Reading the interface of a minibinder against CutA, swap by swap

The target is the divalent-cation tolerance protein CutA from Gammaproteobacteria: MYQIVLCTCPSNEVANEIAEALVKQSIAACVNIISNVSSVYLWQGNIEKNVEVQLIIKSKAAIFKQLADTITQLHPYDVPEIIALDISKGNQDYLTWLDESIHTHD

The starting binder has 70 residues: QPLPPPDERLVSLWLTLTPAERRAFKRVRRRIKAGLPITDPDDRAAFESQAGRVEGMSPAEFHEALRNAR

The two are predicted to dock like this:
Amino acid sequence: MYQIVLCTCPSNEVANEIAEALVKQSIAACVNIISNVSSVYLWQGNIEKNVEVQLIIKSKAAIFKQLADTITQLHPYDVPEIIALDISKGNQDYLTWLDESIHTHD
Amino acid sequence: QPLPPPDERLVSLWLTLTPAERRAFKRVRRRIKAGLPITDPDDRAAFESQAGRVEGMSPAEFHEALRNAR
Repeated sequence: MYQIVLCTCPSNEVANEIAEALVKQSIAACVNIISNVSSVYLWQGNIEKNVEVQLIIKSKAAIFKQLADTITQLHPYDVPEIIALDISKGNQDYLTWLDESIHTHD
Repeated sequence: QPLPPPDERLVSLWLTLTPAERRAFKRVRRRIKAGLPITDPDDRAAFESQAGRVEGMSPAEFHEALRNAR
């Protein structure tokens, strides 16, 4: 199963380090880095707003544990946002490239 | 634990740390958030060294920042 994994980072520097590590290690085929993302949430009853960086990671379910472990090692947050969505459909040639770009070790 | 706001001072420190220092950072933060003393000598040394790298922050302030860290 092909997956998109979402991960939110505190800065471009953190985002770049994670993205490069995932691609260099063939754990992700591609990572989009979207700067200037506003995160809105409740903290102690108050609305908090922070500017963060969004990673969109193209990978496979089979390597998710290794991907999540790698992100955790490189991420400064105690509880980083790492959530996966299954890719239900895609351009077949793109998905073939995605599969070939990822090295799984069972 | 709820998601506290990010602390830019800790993110800046993190970016300067080696992989071994990052592992110690995470171990120390886990103990502090659990309300446990830092008993491992290597972790204590890492705490003191890292506290010294954050400009204008005492060891007590660094401890509190880690306790409240996202």

The site centres on a target loop, H75 to V79, which offers backbone hydrogen-bonding groups, the rings of P76 and Y77, and the negative charge of D78. Around it lie a helical patch (E13, V14, E17) and a strand surface (Y41, W43, E52). The binder meets these with its proline-rich N-terminus, its first two helices and its last residue. All structures and binding changes here are a model's predictions, not experimental observations.

Each step is compared with the template, meaning the best design up to that point.

1. Within the binder, P2A/R22K leaves predicted affinity about where it was. A2 lies against the target's W43 as the proline did, and K22 in helix 2 keeps the salt bridge to the target's E17. Either positive side chain seems able to serve that carboxylate. The starting design remains the template.

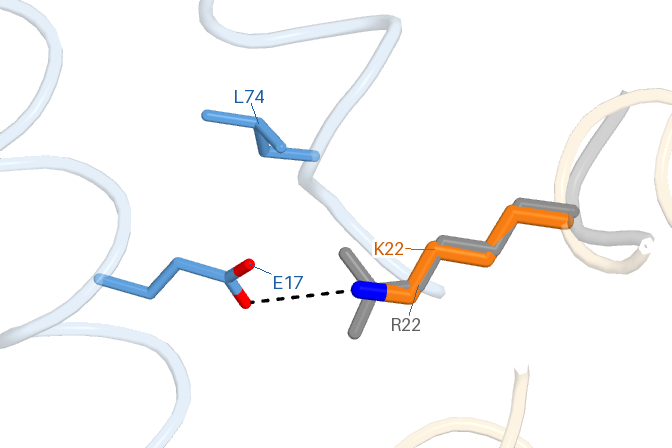
R22K beside the target's E17 and L74, with the old side chain gray, the new one orange and target residues blue. In every panel, a dashed line is a polar contact in that particular model; the text goes by what most predictions agree on, which may be fewer bonds.

2. Next to the template, the W14Y variant is predicted to bind worse. W14, in helix 1, rests against the target's L74, H75 and P76 and hydrogen bonds to the L74 backbone. With tyrosine the model finds no reliable pose, so the new contacts are unknown. Plausibly the smaller ring cannot reproduce the indole's combination of broad surface and well-placed NH. W14 stays.

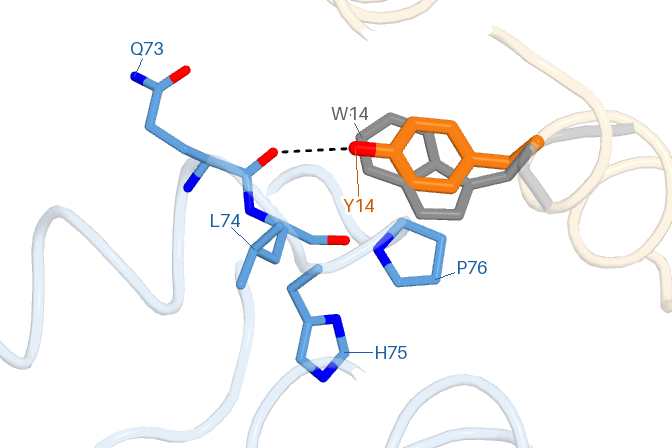
W14Y with the target's Q73, L74, H75 and P76.

3. A69F gives a predicted gain in affinity. Alanine in the C-terminal loop has no lasting contact with the target, whereas phenylalanine settles against its P76 and Y77. Aromatic rings pair well with proline and tyrosine, which likely explains the gain. Elsewhere, binder L15 picks up the target's V14, and binder K26 adds P76 and the Y77 backbone, while the binder's P2, P4 and P5 let go of W43. The A69F design becomes the template.

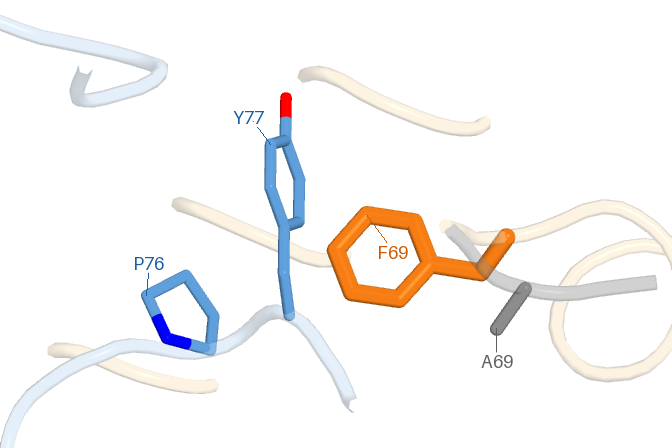
A69F with the target's P76 and Y77.

4. When you put R67N/R70N into the binder, predicted affinity falls sharply. R67, in helix 4, only grazes the target's Q44, and N67 loses that. The terminal R70 does much more: it lies along the target's Y41, W43 and Y77, forms a salt bridge with E52, and makes a backbone-to-backbone hydrogen bond with D78. The short, neutral N70 keeps only Y77, and the pose shifts. The contacts point to position 70, but the swaps are not separated. Neither is kept.

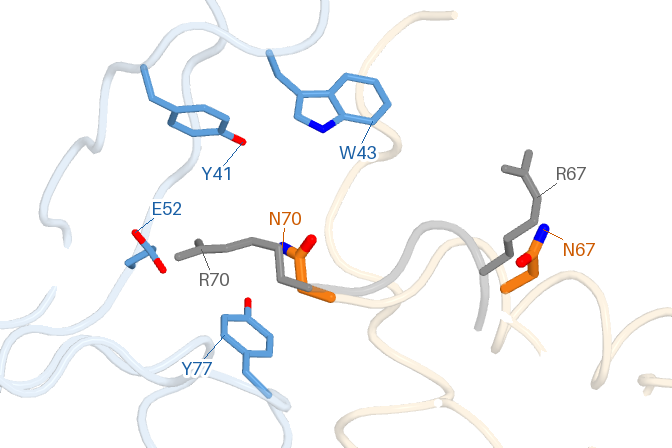
R70N and R67N, with the target's Y41, W43, E52 and Y77.

5. Following L15V/R70Y, the target is expected to be bound far worse than by the template. No trustworthy pose emerges, so only the old contacts can guide us. Valine may be too short to cover the target's E13 and V14 as L15 does from helix 1, and tyrosine has no positive charge for the target's E52. Either could be responsible, and both are dropped.

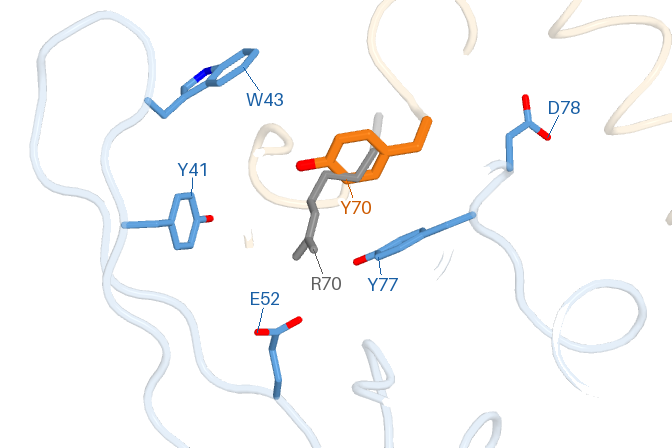
R70Y with the target's Y41, W43, E52, Y77 and D78.

6. With R67V/F69N, the binder is predicted to hold the target much more loosely. Neither new residue keeps a contact, so the ring against the target's P76 and Y77 is gone. Binder K26 also loses P76 and the Y77 backbone, and binder R30 loses its salt bridge to D78, although the N-terminal prolines regain some contact. This looks like step 3 in reverse, but V67 may add to the cost. The template stands.

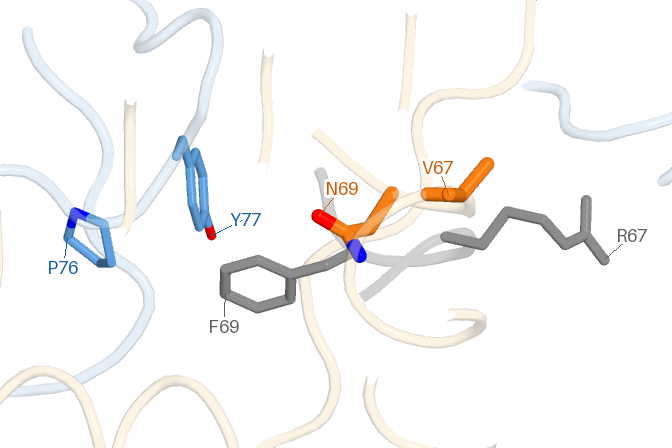
F69N and R67V, with the target's P76 and Y77.

7. The R29M swap greatly decreases the binder's predicted affinity. In helix 2, R29 both leans on the target's D78 and forms a salt bridge with it. Methionine preserves the touch without the charge. The lost pairing is the likely cost in this variant, and new N-terminal contacts with the target's I47, E48 and N50 do not make up for it. The template is unchanged.

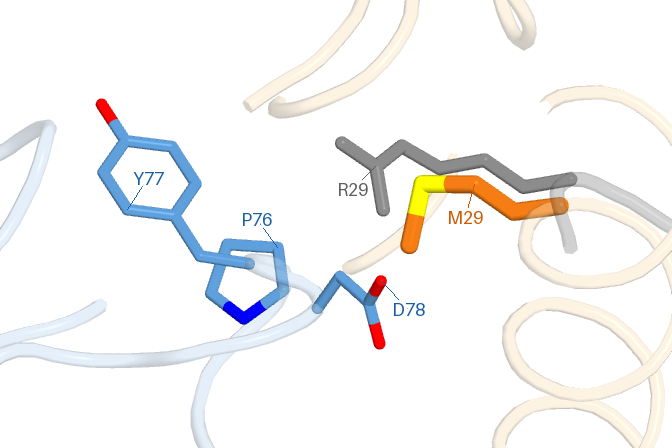
R29M with the target's P76, Y77 and D78.

8. Compared with the template, V11H/R70M is modelled as a far weaker binder. H11, in helix 1, still touches the target's P10, as valine did. M70 retains all three aromatic neighbours on the target and the backbone bond to D78, but has no salt bridge to E52. That suggests arginine's charge matters as well as its length, though histidine could also fit poorly at 11. Both swaps are discarded.

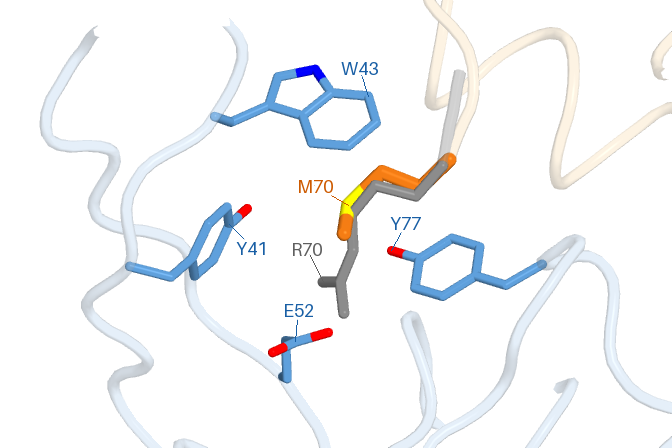
R70M with the target's Y41, W43, E52 and Y77.

9. N68G comes out at roughly equal predicted affinity. N68, in helix 4, just brushes the target's W43 and Q44. G68 makes a backbone hydrogen bond to W43, and neighbouring R67 gains one to Q44. The asparagine side chain appears dispensable, but the added bonds bring no clear benefit, so the template keeps N68.

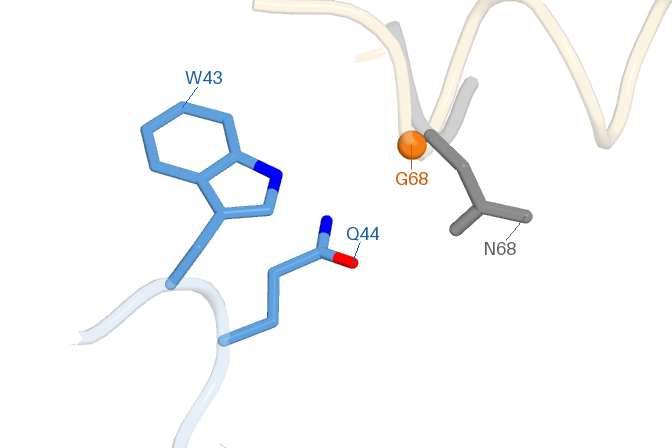
N68G with the target's W43 and Q44.

10. Put R30N/R67H into the binder and computed affinity drops steeply. In helix 2, the salt bridge from R30 to the target's D78 becomes a neutral hydrogen bond from N30, probably a weaker link. H67 loses the light touch on the target's Q44. Extra N-terminal contacts with Y41 and W43 do not rescue the pair, and the loss cannot be assigned to one swap. Neither carries forward.

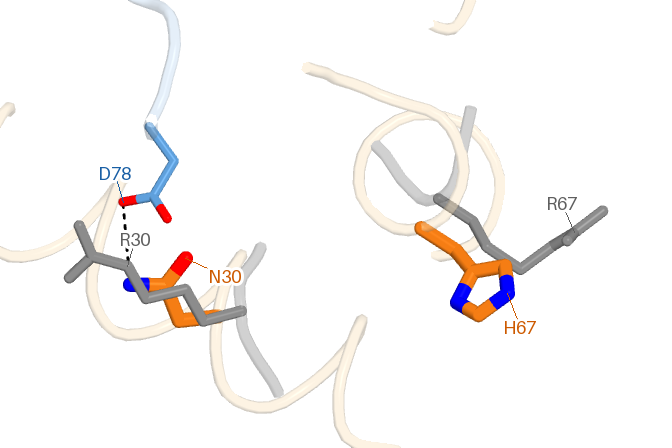
R30N and R67H, with the target's D78.

11. After K26G, predicted binding is far worse than the template's. From helix 2, K26 hydrogen bonds to the target backbone at T72, H75 and Y77 and lies against P76. A lysine ammonium group suits such a cluster of carbonyl oxygens. Glycine loses every one of these contacts and may loosen the helix too. K26 stays.

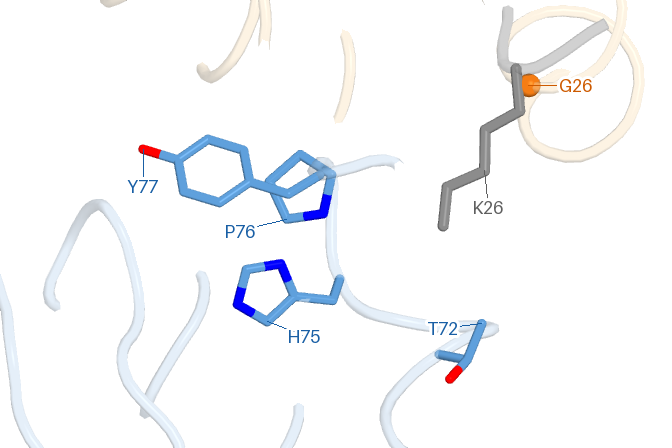
K26G with the target's T72, H75, P76 and Y77.

12. As for R29S/N68G, the model has it binding much more weakly. S29 gives up both the salt bridge and the close contact with the target's D78, and G68 has no lasting contact this time. Since N68G alone is neutral in step 9, the short serine is the likely cause. The template holds.

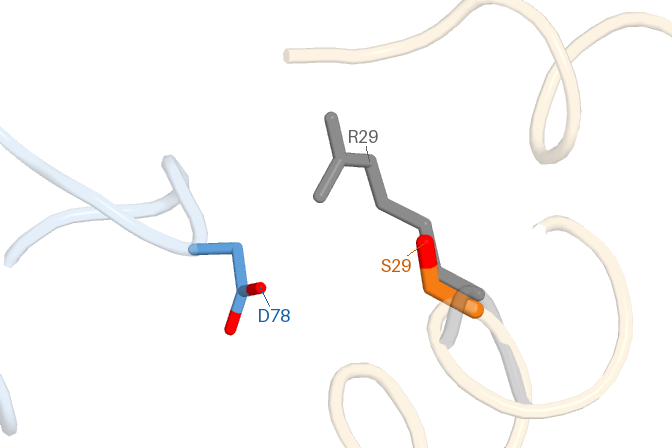
R29S with the target's D78.

13. T39E does not appreciably alter the binder's predicted affinity. This loop position makes no sustained target contact with either side chain, so the added negative charge is presumably too distant to matter. The swap is not adopted.

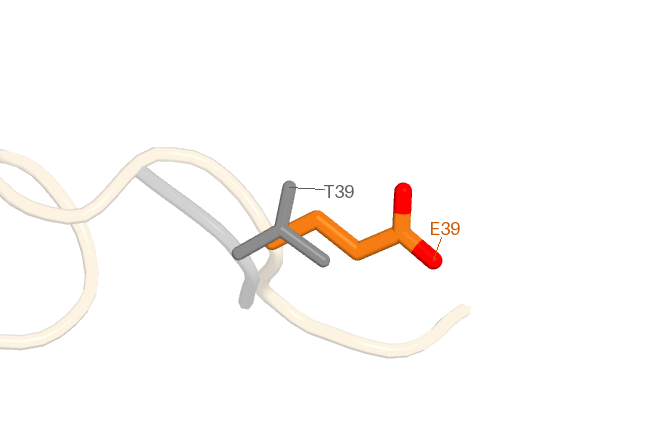
T39E, with no target residue near enough to be drawn.

14. Set against the template, R29M/G52A is predicted to bind better. As in step 7, M29 touches the target's D78 without a salt bridge. Binder position 52, in helix 3, is out of contact as either glycine or alanine. Because R29M alone is a large loss on the same template, G52A is what makes the difference, though the contacts do not explain how. Alanine favors helices more than glycine does, so it may steady the fold. Both swaps join F69 in the new template.

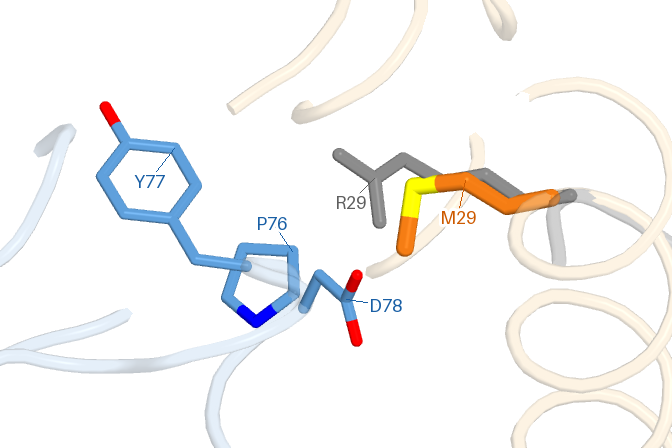
R29M with the target's P76, Y77 and D78.

15. V11I/R22Y brings a large predicted loss. I11 still meets the target's P10, while Y22 replaces the salt bridge to the target's E17 with a hydrogen bond. Given that lysine is tolerated in step 1, the missing charge is a reasonable suspect, but the bulkier isoleucine cannot be cleared. Both are left out.

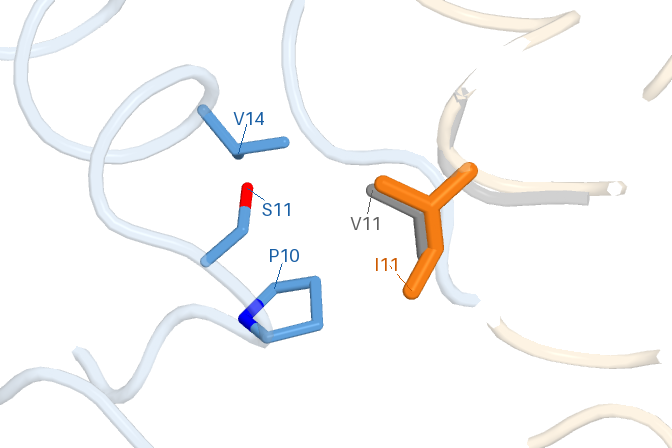
V11I with the target's P10, S11 and V14.

16. When you introduce K33E, predicted affinity falls a long way. In this template K33, in helix 2, only skims the target's W43 and D78, but glutamate puts a negative charge right beside D78. The binder's C-terminal end also loosens: N68 loses the backbone hydrogen bond it now makes to W43, and R70 loses W43 and its backbone bond to D78. Repulsion probably disturbs this whole corner. K33 is retained.

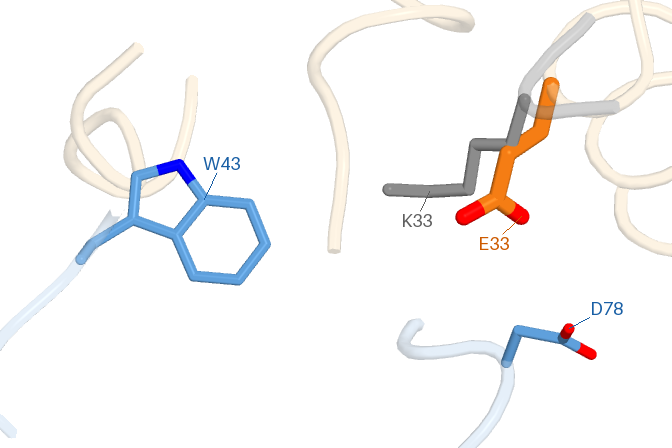
K33E with the target's W43 and D78.

17. Following R30F/F69W, the target is expected to be bound worse than by the template. F30 loses arginine's salt bridge to the target's D78 and finds no replacement, though binder K33 moves against D78. W69 covers the target's P76 and Y77 just as phenylalanine does. The lost charge is the more obvious explanation, but tryptophan is never tested alone. Neither swap is kept.

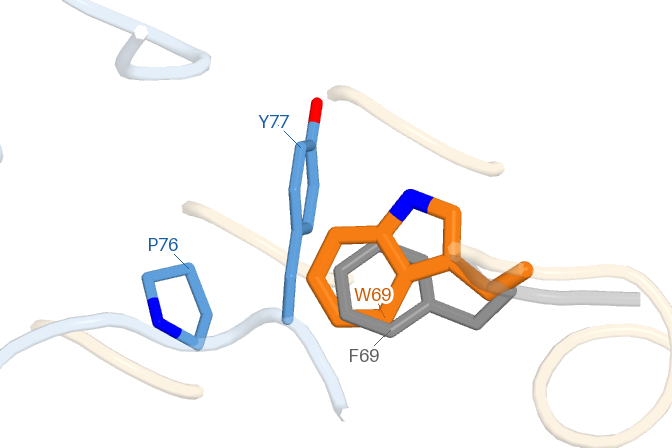
F69W with the target's P76 and Y77.

The best design overall is the template from step 14, carrying R29M/G52A/A69F. It has a confidently modelled interface and is predicted to bind far better than the start: QPLPPPDERLVSLWLTLTPAERRAFKRVMRRIKAGLPITDPDDRAAFESQAARVEGMSPAEFHEALRNFR

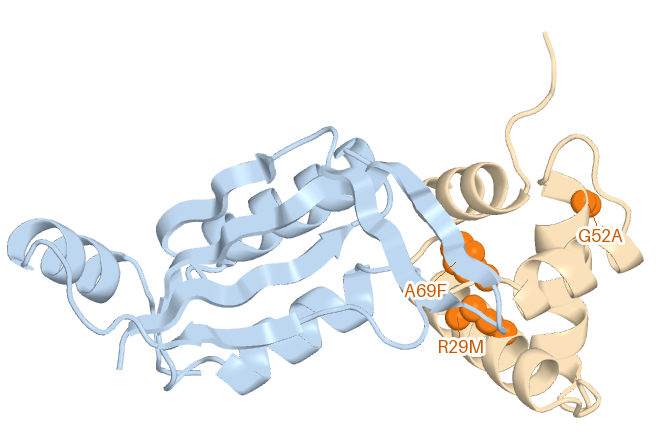
The final complex, with the target pale blue, the binder pale orange and the side chains that differ from the start as orange spheres.

So what does CutA want from a binder? The predictions favor a firm grip on the target segment from L74 to D78: tryptophan at binder position 14, lysine at 26 for the backbone carbonyls, and phenylalanine at 69 against P76 and Y77. V11 and L15 supply nonpolar contact with the target's P10, E13 and V14.

Around that core they favor positive side chains facing the target's acids: arginine or lysine at 22 for E17, arginine at 30 for D78, and arginine at 70, which spans three aromatic residues and reaches E52. The evidence for these three comes from paired swaps. Methionine at 29 is favored only alongside alanine at 52, a reminder that positions away from the interface can count.

Binder positions 2, 39 and 68 tolerate the swaps tried. The predictions argue against a negative charge near the target's D78, against shrinking W14 or K26, and against trading salt bridges for neutral hydrogen bonds. Be wary of changing R67 as well, since every variant that does so is predicted to lose heavily, although always with a second swap present.